Student: What are we working with?

Tutor: The target is a DUF3277 family protein from Ammoniphilus, possibly just one domain of it, and the binder is a minibinder of 80 residues.

Target sequence: MQLKDKSLNGVVQTFTLVDSTLTQQGFKRCGKVDAVTYQLNIQDSATQSMYTLIIPTRLESSSSSSPFMVRIGKPLLKKDGRTHKLKPSLKIPESILSAVQSKIAEIADYLQVQK

Starting binder sequence: MSAEDRLLARLRAAFRRAFRRRFGRDVPPDARIRAWVDARGRLSAVVEAPARSRGESAQLYVFRELERELAELSERLRRQ

Predicted starting complex, target first:
């Protein structure tokens, strides 16, 4: 499921700043430089369901004389390790969405304040 | 120490007990706990536990059942 996100989607920044910001915020880096994703585990205490917030990035530019630039894509939320786009009866609790949106906003503030 | 500070300390301890009951372990001492009352009057909390080892993600635990336990605790404290 893709999340509404106007604060992170399309942000272009150096790989170093994006990587340090997301790992400092508790995300695990997955994949390789041209297709890095950042993943954060979220658990609903009421149901014990596991969610994963995924922030995709892709290489925007690189050269030997400049830092790697990456573009942040649309954040995704998976339940129990799967994207549930074929089962519309699966609802994401409002408290989970609120926590995800709060974390996304916090990351966006860090990235926009840090040059 | 004010009466509000003592109530907040009791509420914080109730969060830690609820976490232990749900997950079978104590809240890590370096975890961040944020709590708020939503528009429907329900108490929600997020417990952010840092990554347990390098290469693992942090764990965000979203708590939305604390309202019942805290409401019960608040009522019991007022009756005493």

Student: Where on the target does the binder sit?

Tutor: On a surface built from two main pieces. One is a strand running from target Gln39 to Asp44, with Lys28, Gln48 and Met50 on strands nearby. The other is a helical stretch from target Glu94 to Tyr110. Loop residues such as Gly26, Ser45, Ala46 and Pro93 fill the edges. The surface is mixed: Leu40 and Ile42 are greasy, Asp44, Glu94 and Glu106 are negative, and Lys28 and Lys103 are positive.

Student: How firm is the evidence?

Tutor: Everything said here about structure and binding comes from computer predictions, not from laboratory measurements. Each round is compared with the baseline, meaning the best design so far.

Student: The first round is E67D, on the binder's second helix. What does it do?

Tutor: The predicted affinity is about the same, so the baseline stays as it is. Neither Glu67 nor Asp67 has a steady contact with the target. Elsewhere, binder Arg32 gains a salt bridge with target Glu106, while binder Glu48 ends up near that same glutamate, negative beside negative. The substitution keeps the charge and only shortens the side chain, which probably explains why so little changes.

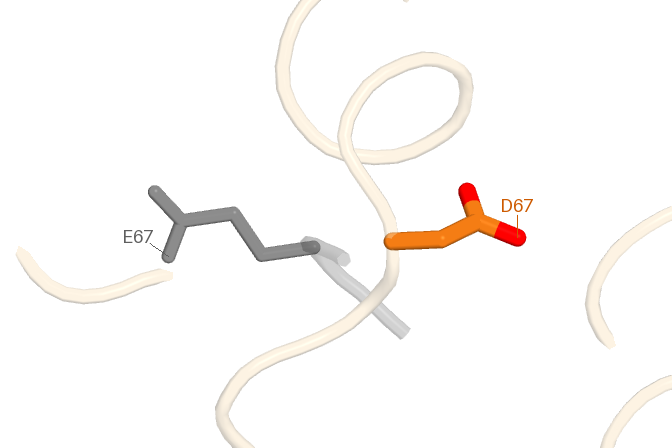
E67D on the binder, with the old side chain in gray and the new one in orange; no target residue is close enough to be drawn in blue. Here and below, any dashes link polar atoms that lie close in one sampled model; only those that persist from model to model count as bonds in the text.

Student: Now three together, R22F/A58V/E65L. Arg22 is on the first helix, Ala58 in a loop and Glu65 on the second helix.

Tutor: This is a poorer predicted binder, and the baseline is kept. Before the change, Ala58 pairs backbone to backbone with target Gly26 and rests against it, Arg22 lightly meets target Ser45, Ala46 and Gln48, and Glu65 grazes Ala46. Afterwards the model doesn't settle on a reliable placement, so there are no new contacts to read. Two charges are lost at once, but the round can't say which substitution matters.

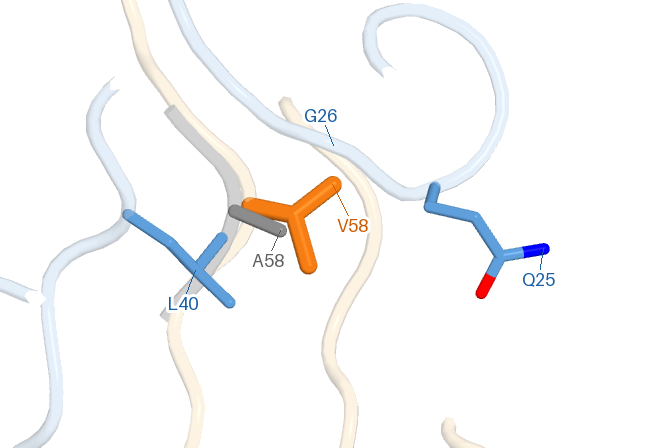
A58V on the binder, beside target residues Gln25, Gly26 and Leu40.

Student: The next one is single: E48L, on the binder's second strand.

Tutor: It is expected to hurt, so the baseline is unchanged. Glu48 forms a salt bridge with target Lys103. Leucine has no charge to offer that lysine, which is the likely reason, although the variant's own position is too uncertain to show what replaces the bridge.

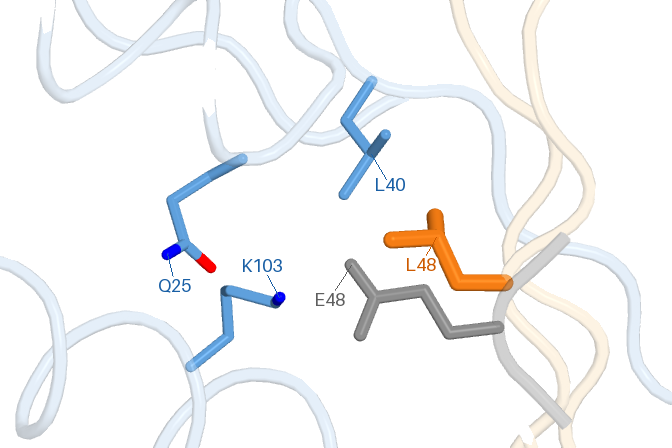
E48L on the binder, beside target residues Gln25, Leu40 and Lys103.

Student: What if position 48 stays charged but the sign flips, as in E48K?

Tutor: The predicted effect is negative again, and the baseline stands. The bridge from Glu48 to target Lys103 can't survive, because a lysine there brings positive charge towards positive charge. Repulsion is a reasonable inference, but the variant has no dependable modelled pose in which to see it.

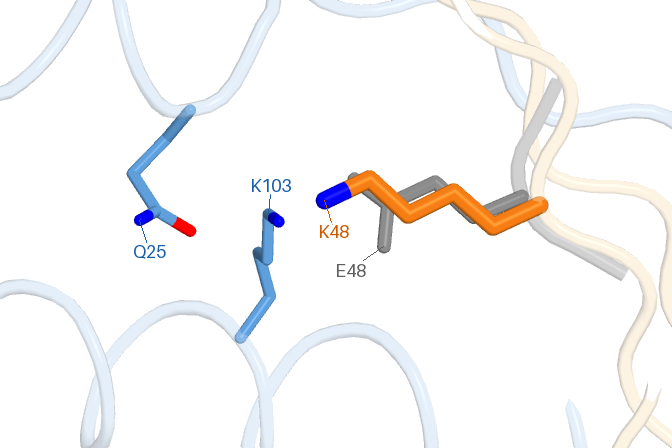
E48K on the binder, beside target residues Gln25 and Lys103.

Student: Then E48I/L60I/E65K, which touches the second strand, the third strand and the second helix.

Tutor: Predicted affinity is lower, and nothing is carried forward. In the baseline, Leu60 lies against target Leu40 and Ile42 while its backbone pairs with Asn41 and Gln43. Glu48 holds Lys103, and Glu65 only brushes Ala46. The new arrangement isn't predicted with confidence. Losing the negative charge at 48 fits the two previous rounds, but the shares of L60I and E65K stay unknown.

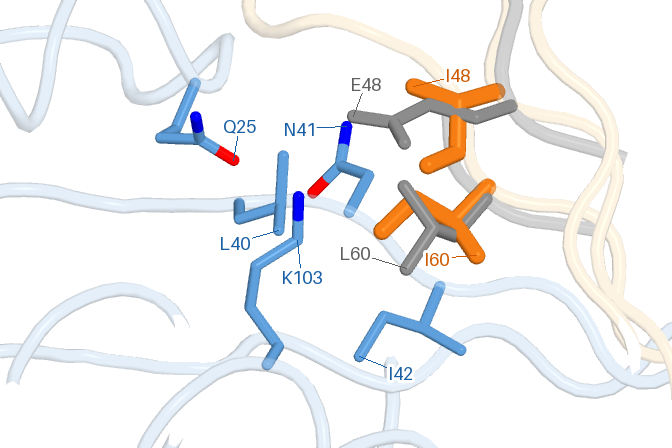
E48I and L60I on the binder, beside target residues Gln25, Leu40, Asn41, Ile42 and Lys103.

Student: How about E65A alone?

Tutor: It makes no real difference to predicted affinity, and the baseline remains. Glu65 has only a slight touch on target Ala46, and Ala65 has no steady contact at all. Binder Glu48 again comes near target Glu106. Trimming a side chain that does so little probably costs little.

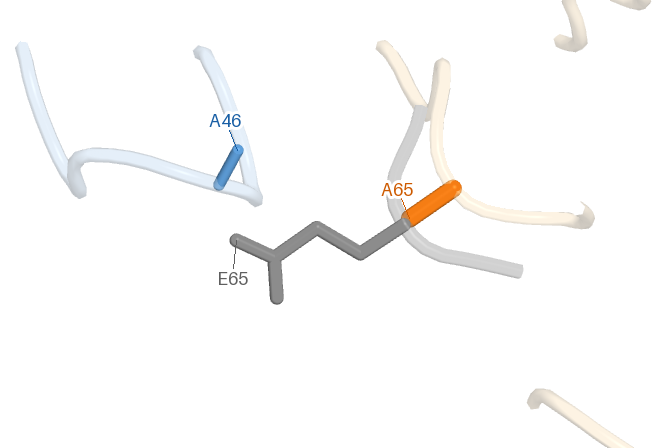
E65A on the binder, beside target residue Ala46.

Student: Next is A58Q/L60Q/Y61V, all close together where the loop runs into the third strand.

Tutor: It comes out as a poorer predicted binder, so the baseline holds. The old residues do three jobs: Ala58 sits against target Gly26, Leu60 covers Leu40 and Ile42, and Tyr61 lies on Gln43. No trustworthy pose emerges for the variant. A polar glutamine facing greasy Leu40 and Ile42 is a plausible problem, but the three substitutions can't be separated.

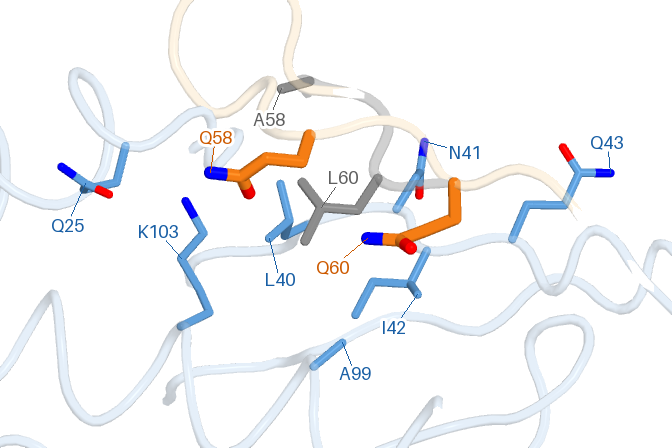
A58Q and L60Q on the binder, laid onto the earlier design's pose, beside target residues including Gln25, Leu40, Asn41, Ile42, Gln43, Ala99 and Lys103.

Student: And F23V/V46I/E48H, from the first helix and the second strand?

Tutor: This one is expected to hurt, and the baseline doesn't move. Phe23 rests on target Gln43 and Ser45, Val46 makes only a faint contact with Ala99, and Glu48 bridges to Lys103. Once more the model can't place the variant firmly. Histidine lacks glutamate's negative charge, in line with the other rounds at 48, though F23V and V46I could also contribute.

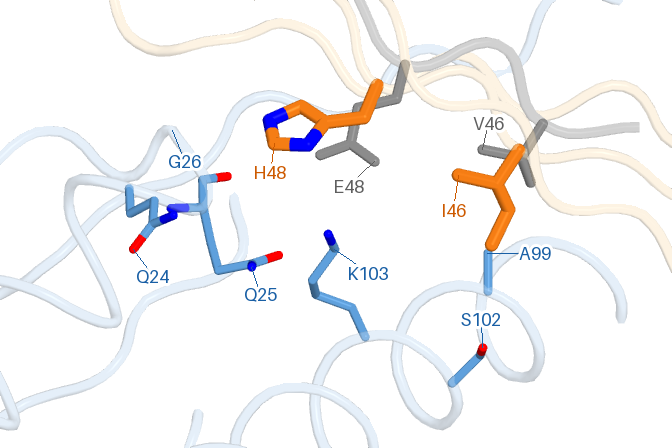
V46I and E48H on the binder, beside target residues including Gln25, Ala99, Ser102 and Lys103.

Student: Position 48 once more, by itself: E48T. Threonine is at least polar.

Tutor: Predicted affinity is lower here too, and the baseline is kept. Threonine is polar but uncharged, so it can't replace the salt bridge to target Lys103. That suggests the negative charge matters, not polarity alone. The new contacts are again too uncertain to describe.

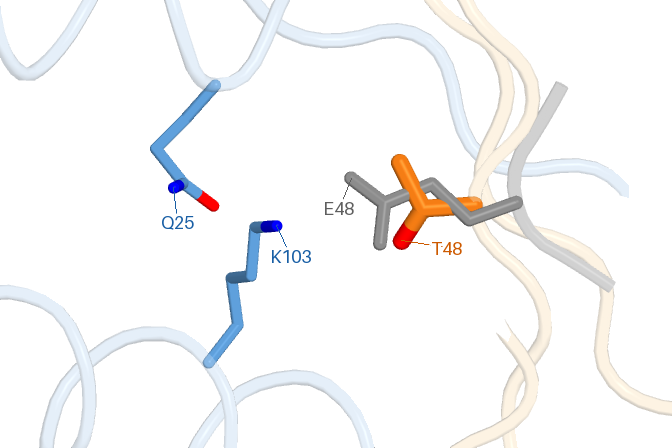
E48T on the binder, beside target residues Gln25 and Lys103.

Student: Now Q59T, on the binder's third strand.

Tutor: The predicted effect is positive, and large. Q59T becomes part of the new baseline. Both Gln59 and Thr59 lie against target Asn41, so the direct contact hardly changes. The gains are next door: the backbone of binder Gly55 hydrogen-bonds to target Lys28, Ser57 comes to rest against that lysine, and Ala58 adds a backbone pairing with Asn41. Perhaps the smaller side chain lets the loop sit more closely, but that is only an inference.

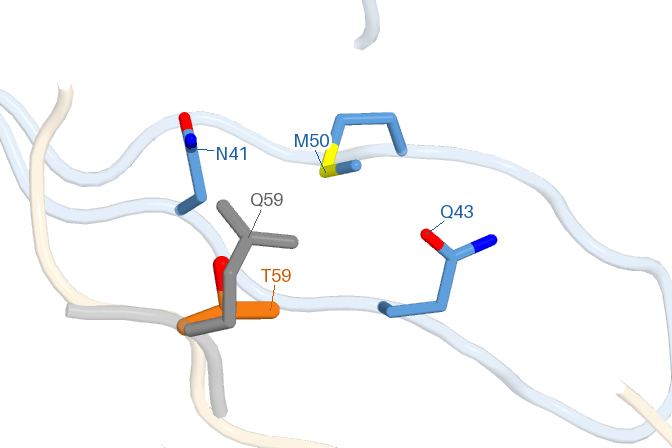
Q59T on the binder, beside target residues Asn41, Gln43 and Met50.

Student: With Q59T in place, what about W36G on the first strand?

Tutor: It gives a poorer predicted binder, so Trp36 stays. Trp36 hydrogen-bonds to target Ser98 and spreads over Ser98, Ala99 and Ser102 on the helix. Gly36 has no steady contact, and binder Arg34 also loses its hydrogen bond to Ser102. Glycine has no side chain to fill the space of a large aromatic ring, which likely accounts for the drop.

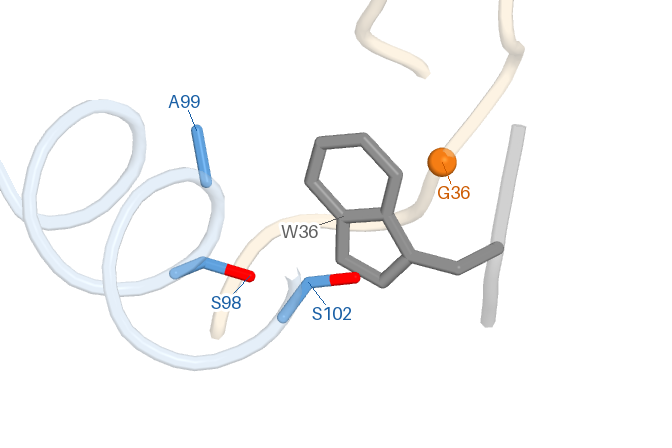
W36G on the binder, beside target residues Ser98, Ala99 and Ser102.

Student: Then R34E/L60M/E65Q, on the first strand, the third strand and the second helix.

Tutor: Predicted affinity is far lower, and all three are dropped. Arg34 has been hydrogen-bonding to target Ser102 and bridging to Glu106, despite sitting near positive Lys103. Glu34 keeps no steady contact. Met60 still covers Leu40 and Ile42 and also reaches Ala99 and Lys103, while Gln65 loses the hydrogen bond that Glu65 makes to Ser45. Trp36 loses its hydrogen bond to Ser98 as well. Putting negative charge near Glu106 is a likely handicap, but no single substitution is isolated.

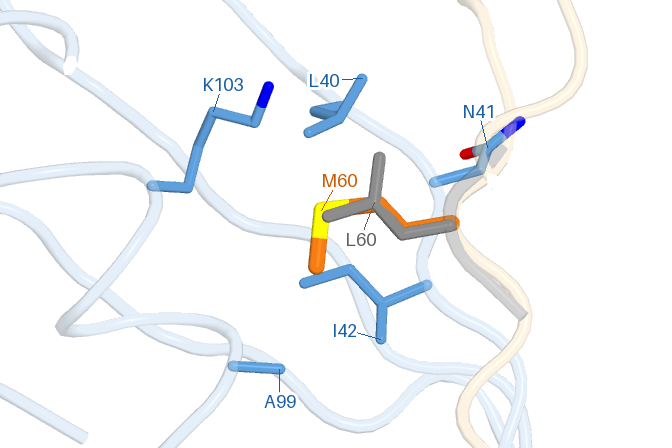
L60M on the binder, beside target residues Leu40, Asn41, Ile42, Ala99 and Lys103.

Student: Another trio: F15M/S44H/L60I. Phe15 is on the first helix, Ser44 on the second strand and Leu60 on the third.

Tutor: Together they are expected to help, and all three join the baseline. Position 15 has no steady target contact before or after. Ser44 has none either, but His44 lies against target Ser95 and Ser98. Ile60 keeps Leu40 and Ile42 covered, keeps the backbone pairing with Asn41 and Gln43, and adds contact with Lys103. Binder Arg32 and Arg42 also gain salt bridges, with Glu106 and Glu94. The larger histidine may reach what serine can't, yet the credit belongs to the group.

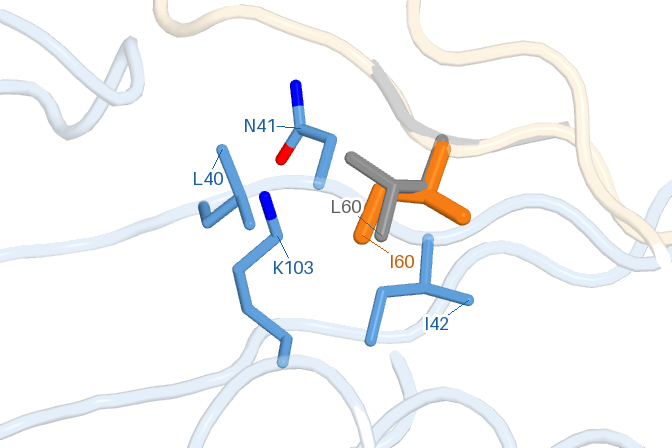
L60I on the binder, beside target residues Leu40, Asn41, Ile42 and Lys103.

Student: From that design, F23Y/D38E/I60W, which touches the first helix, the first strand and the third strand?

Tutor: The predicted effect is negative, and the baseline stays put. The contacts don't make the reason obvious. Trp60 keeps the same neighbors as Ile60, and Tyr23 even adds a hydrogen bond to target Gln43 and a contact with Ser45. On the other side, Glu38 now sits near Glu94, where two negative charges should repel, and binder Arg64 no longer rests against Asp44, though its salt bridge there isn't lost. Which substitution does the harm is unresolved.

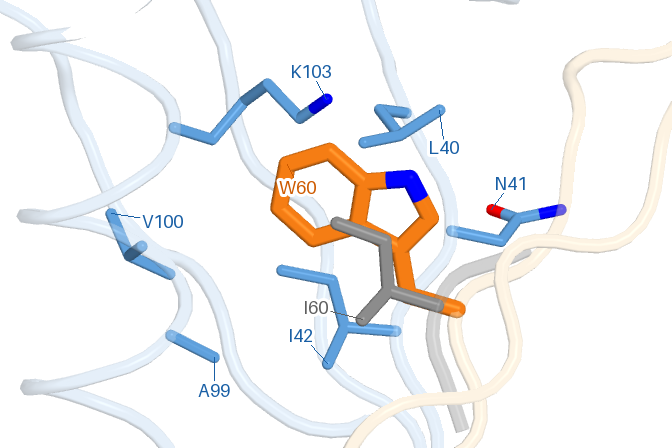
I60W on the binder, beside target residues including Leu40, Asn41, Ile42, Ala99, Val100 and Lys103.

Student: Something smaller: S57A, in the loop before the third strand.

Tutor: Predicted affinity is essentially unchanged, so the baseline is retained. Ser57 hydrogen-bonds to target Asn41, both to its side chain and to its backbone. Ala57 can't do that and makes only light contact with Gly26, Lys28, Gln39, Leu40 and Asn41. These hydrogen bonds apparently add little to the prediction, a reminder that a visible contact isn't always a valuable one.

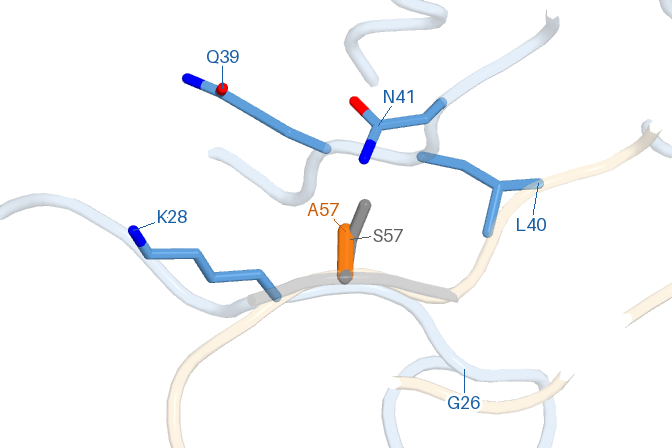
S57A on the binder, beside target residues Gly26, Lys28, Gln39, Leu40 and Asn41.

Student: And L11I, on the first helix?

Tutor: It is a better predicted binder, and Ile11 enters the baseline. Neither Leu11 nor Ile11 has a steady contact with the target. Around the interface, binder Arg22 shifts from Ser45 to Gln48, Glu67 gains a hydrogen bond to Ser95, and the backbone of Val62 loses one to Ser45. With gains and losses both present, the contacts don't explain the improvement.

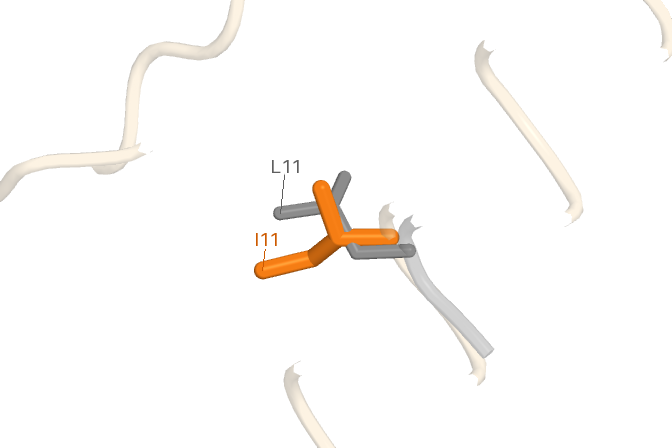
L11I on the binder; no target residue is close enough to be drawn.

Student: Now A14L/S57A/E67D, on the first helix, the loop and the second helix.

Tutor: The prediction comes out level with the baseline, which is therefore kept. Position 14 has no steady contact either way. Asp67 preserves the hydrogen bond to target Ser95, as its retained acidic group allows. Ala57 gives up the hydrogen bonds to Asn41 and the contact with Lys28, while Arg22 and the backbone of Val62 regain hydrogen bonds to Ser45. Whether these effects offset one another can't be told from the trio.

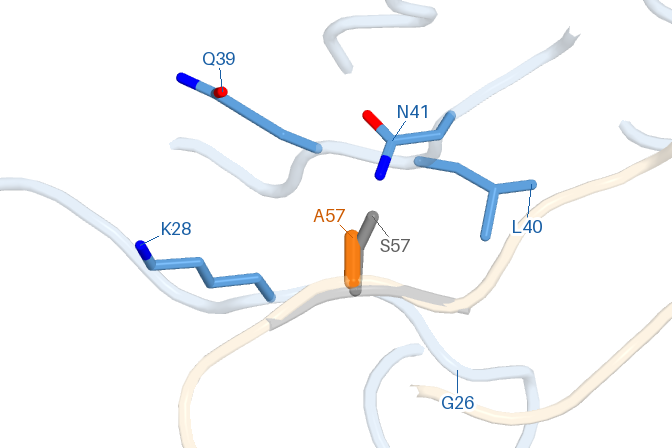
S57A on the binder, beside target residues Gly26, Lys28, Gln39, Leu40 and Asn41.

Student: What about S57A alone on this same baseline?

Tutor: There is again no meaningful change in predicted affinity, and Ser57 stays. The serine's hydrogen bonds to target Asn41 go, along with its contact with Lys28, leaving only light touches. The small, uncharged side chain seems replaceable here, just as it is before L11I.

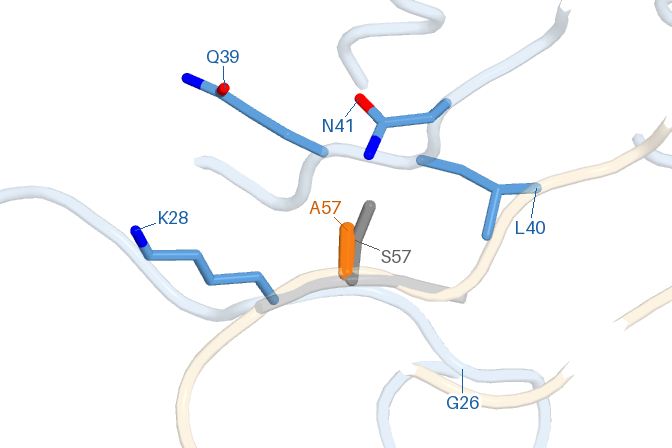
S57A on the binder, beside target residues Gly26, Lys28, Gln39, Leu40 and Asn41.

Student: So which design ends up best?

Tutor: The one carrying L11I, F15M, S44H, Q59T and L60I. Its predicted affinity is far higher than the starting design's, and its modelled interface is confident.

Final binder sequence: MSAEDRLLARIRAAMRRAFRRRFGRDVPPDARIRAWVDARGRLHAVVEAPARSRGESATIYVFRELERELAELSERLRRQ

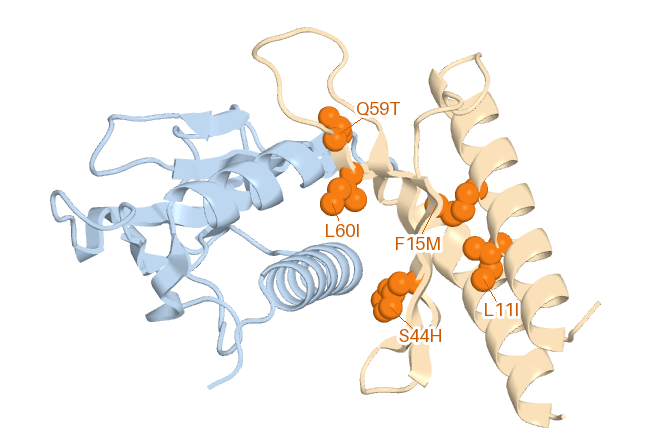
The whole final complex, with the target in pale blue, the binder in pale orange, and the side chains that differ from the start as orange spheres.

Student: What does this target want from a binder, then?

Tutor: The predictions favor a negative charge at binder position 48, facing target Lys103. This is the best-tested lesson: leucine, lysine and threonine each lower predicted affinity alone, and isoleucine and histidine appear in groups that do the same. They also favor a large aromatic at position 36, where Trp36 covers Ser98, Ala99 and Ser102 and glycine does worse.

Student: And the third strand?

Tutor: Threonine at 59 brings the clearest gain, against Asn41. At 60, a greasy side chain suits Leu40 and Ile42, and Ile60 is in the best design. The evidence there is less clean, because every substitution at 60 comes with others: isoleucine appears in one poorer group and one better one, while glutamine, methionine and tryptophan appear only in poorer groups.

Student: What about the remaining charges?

Tutor: Arg34 bridges to Glu106, Arg42 to Glu94 and Arg64 to Asp44, so positive side chains look well matched there. Only Arg34 is ever changed, and only in a group. His44, near Ser98, also looks useful but arrives with two partners.

Student: Where is there freedom, and what should be avoided?

Tutor: Position 57 accepts alanine and position 67 accepts aspartate with little predicted change, and position 65 accepts alanine in the starting design. L11I shows that a residue away from the target can still matter. The predictions advise against removing the negative charge at 48 or the aromatic ring at 36. They also urge caution about placing acidic side chains near Glu94 or Glu106, though that warning rests on grouped substitutions.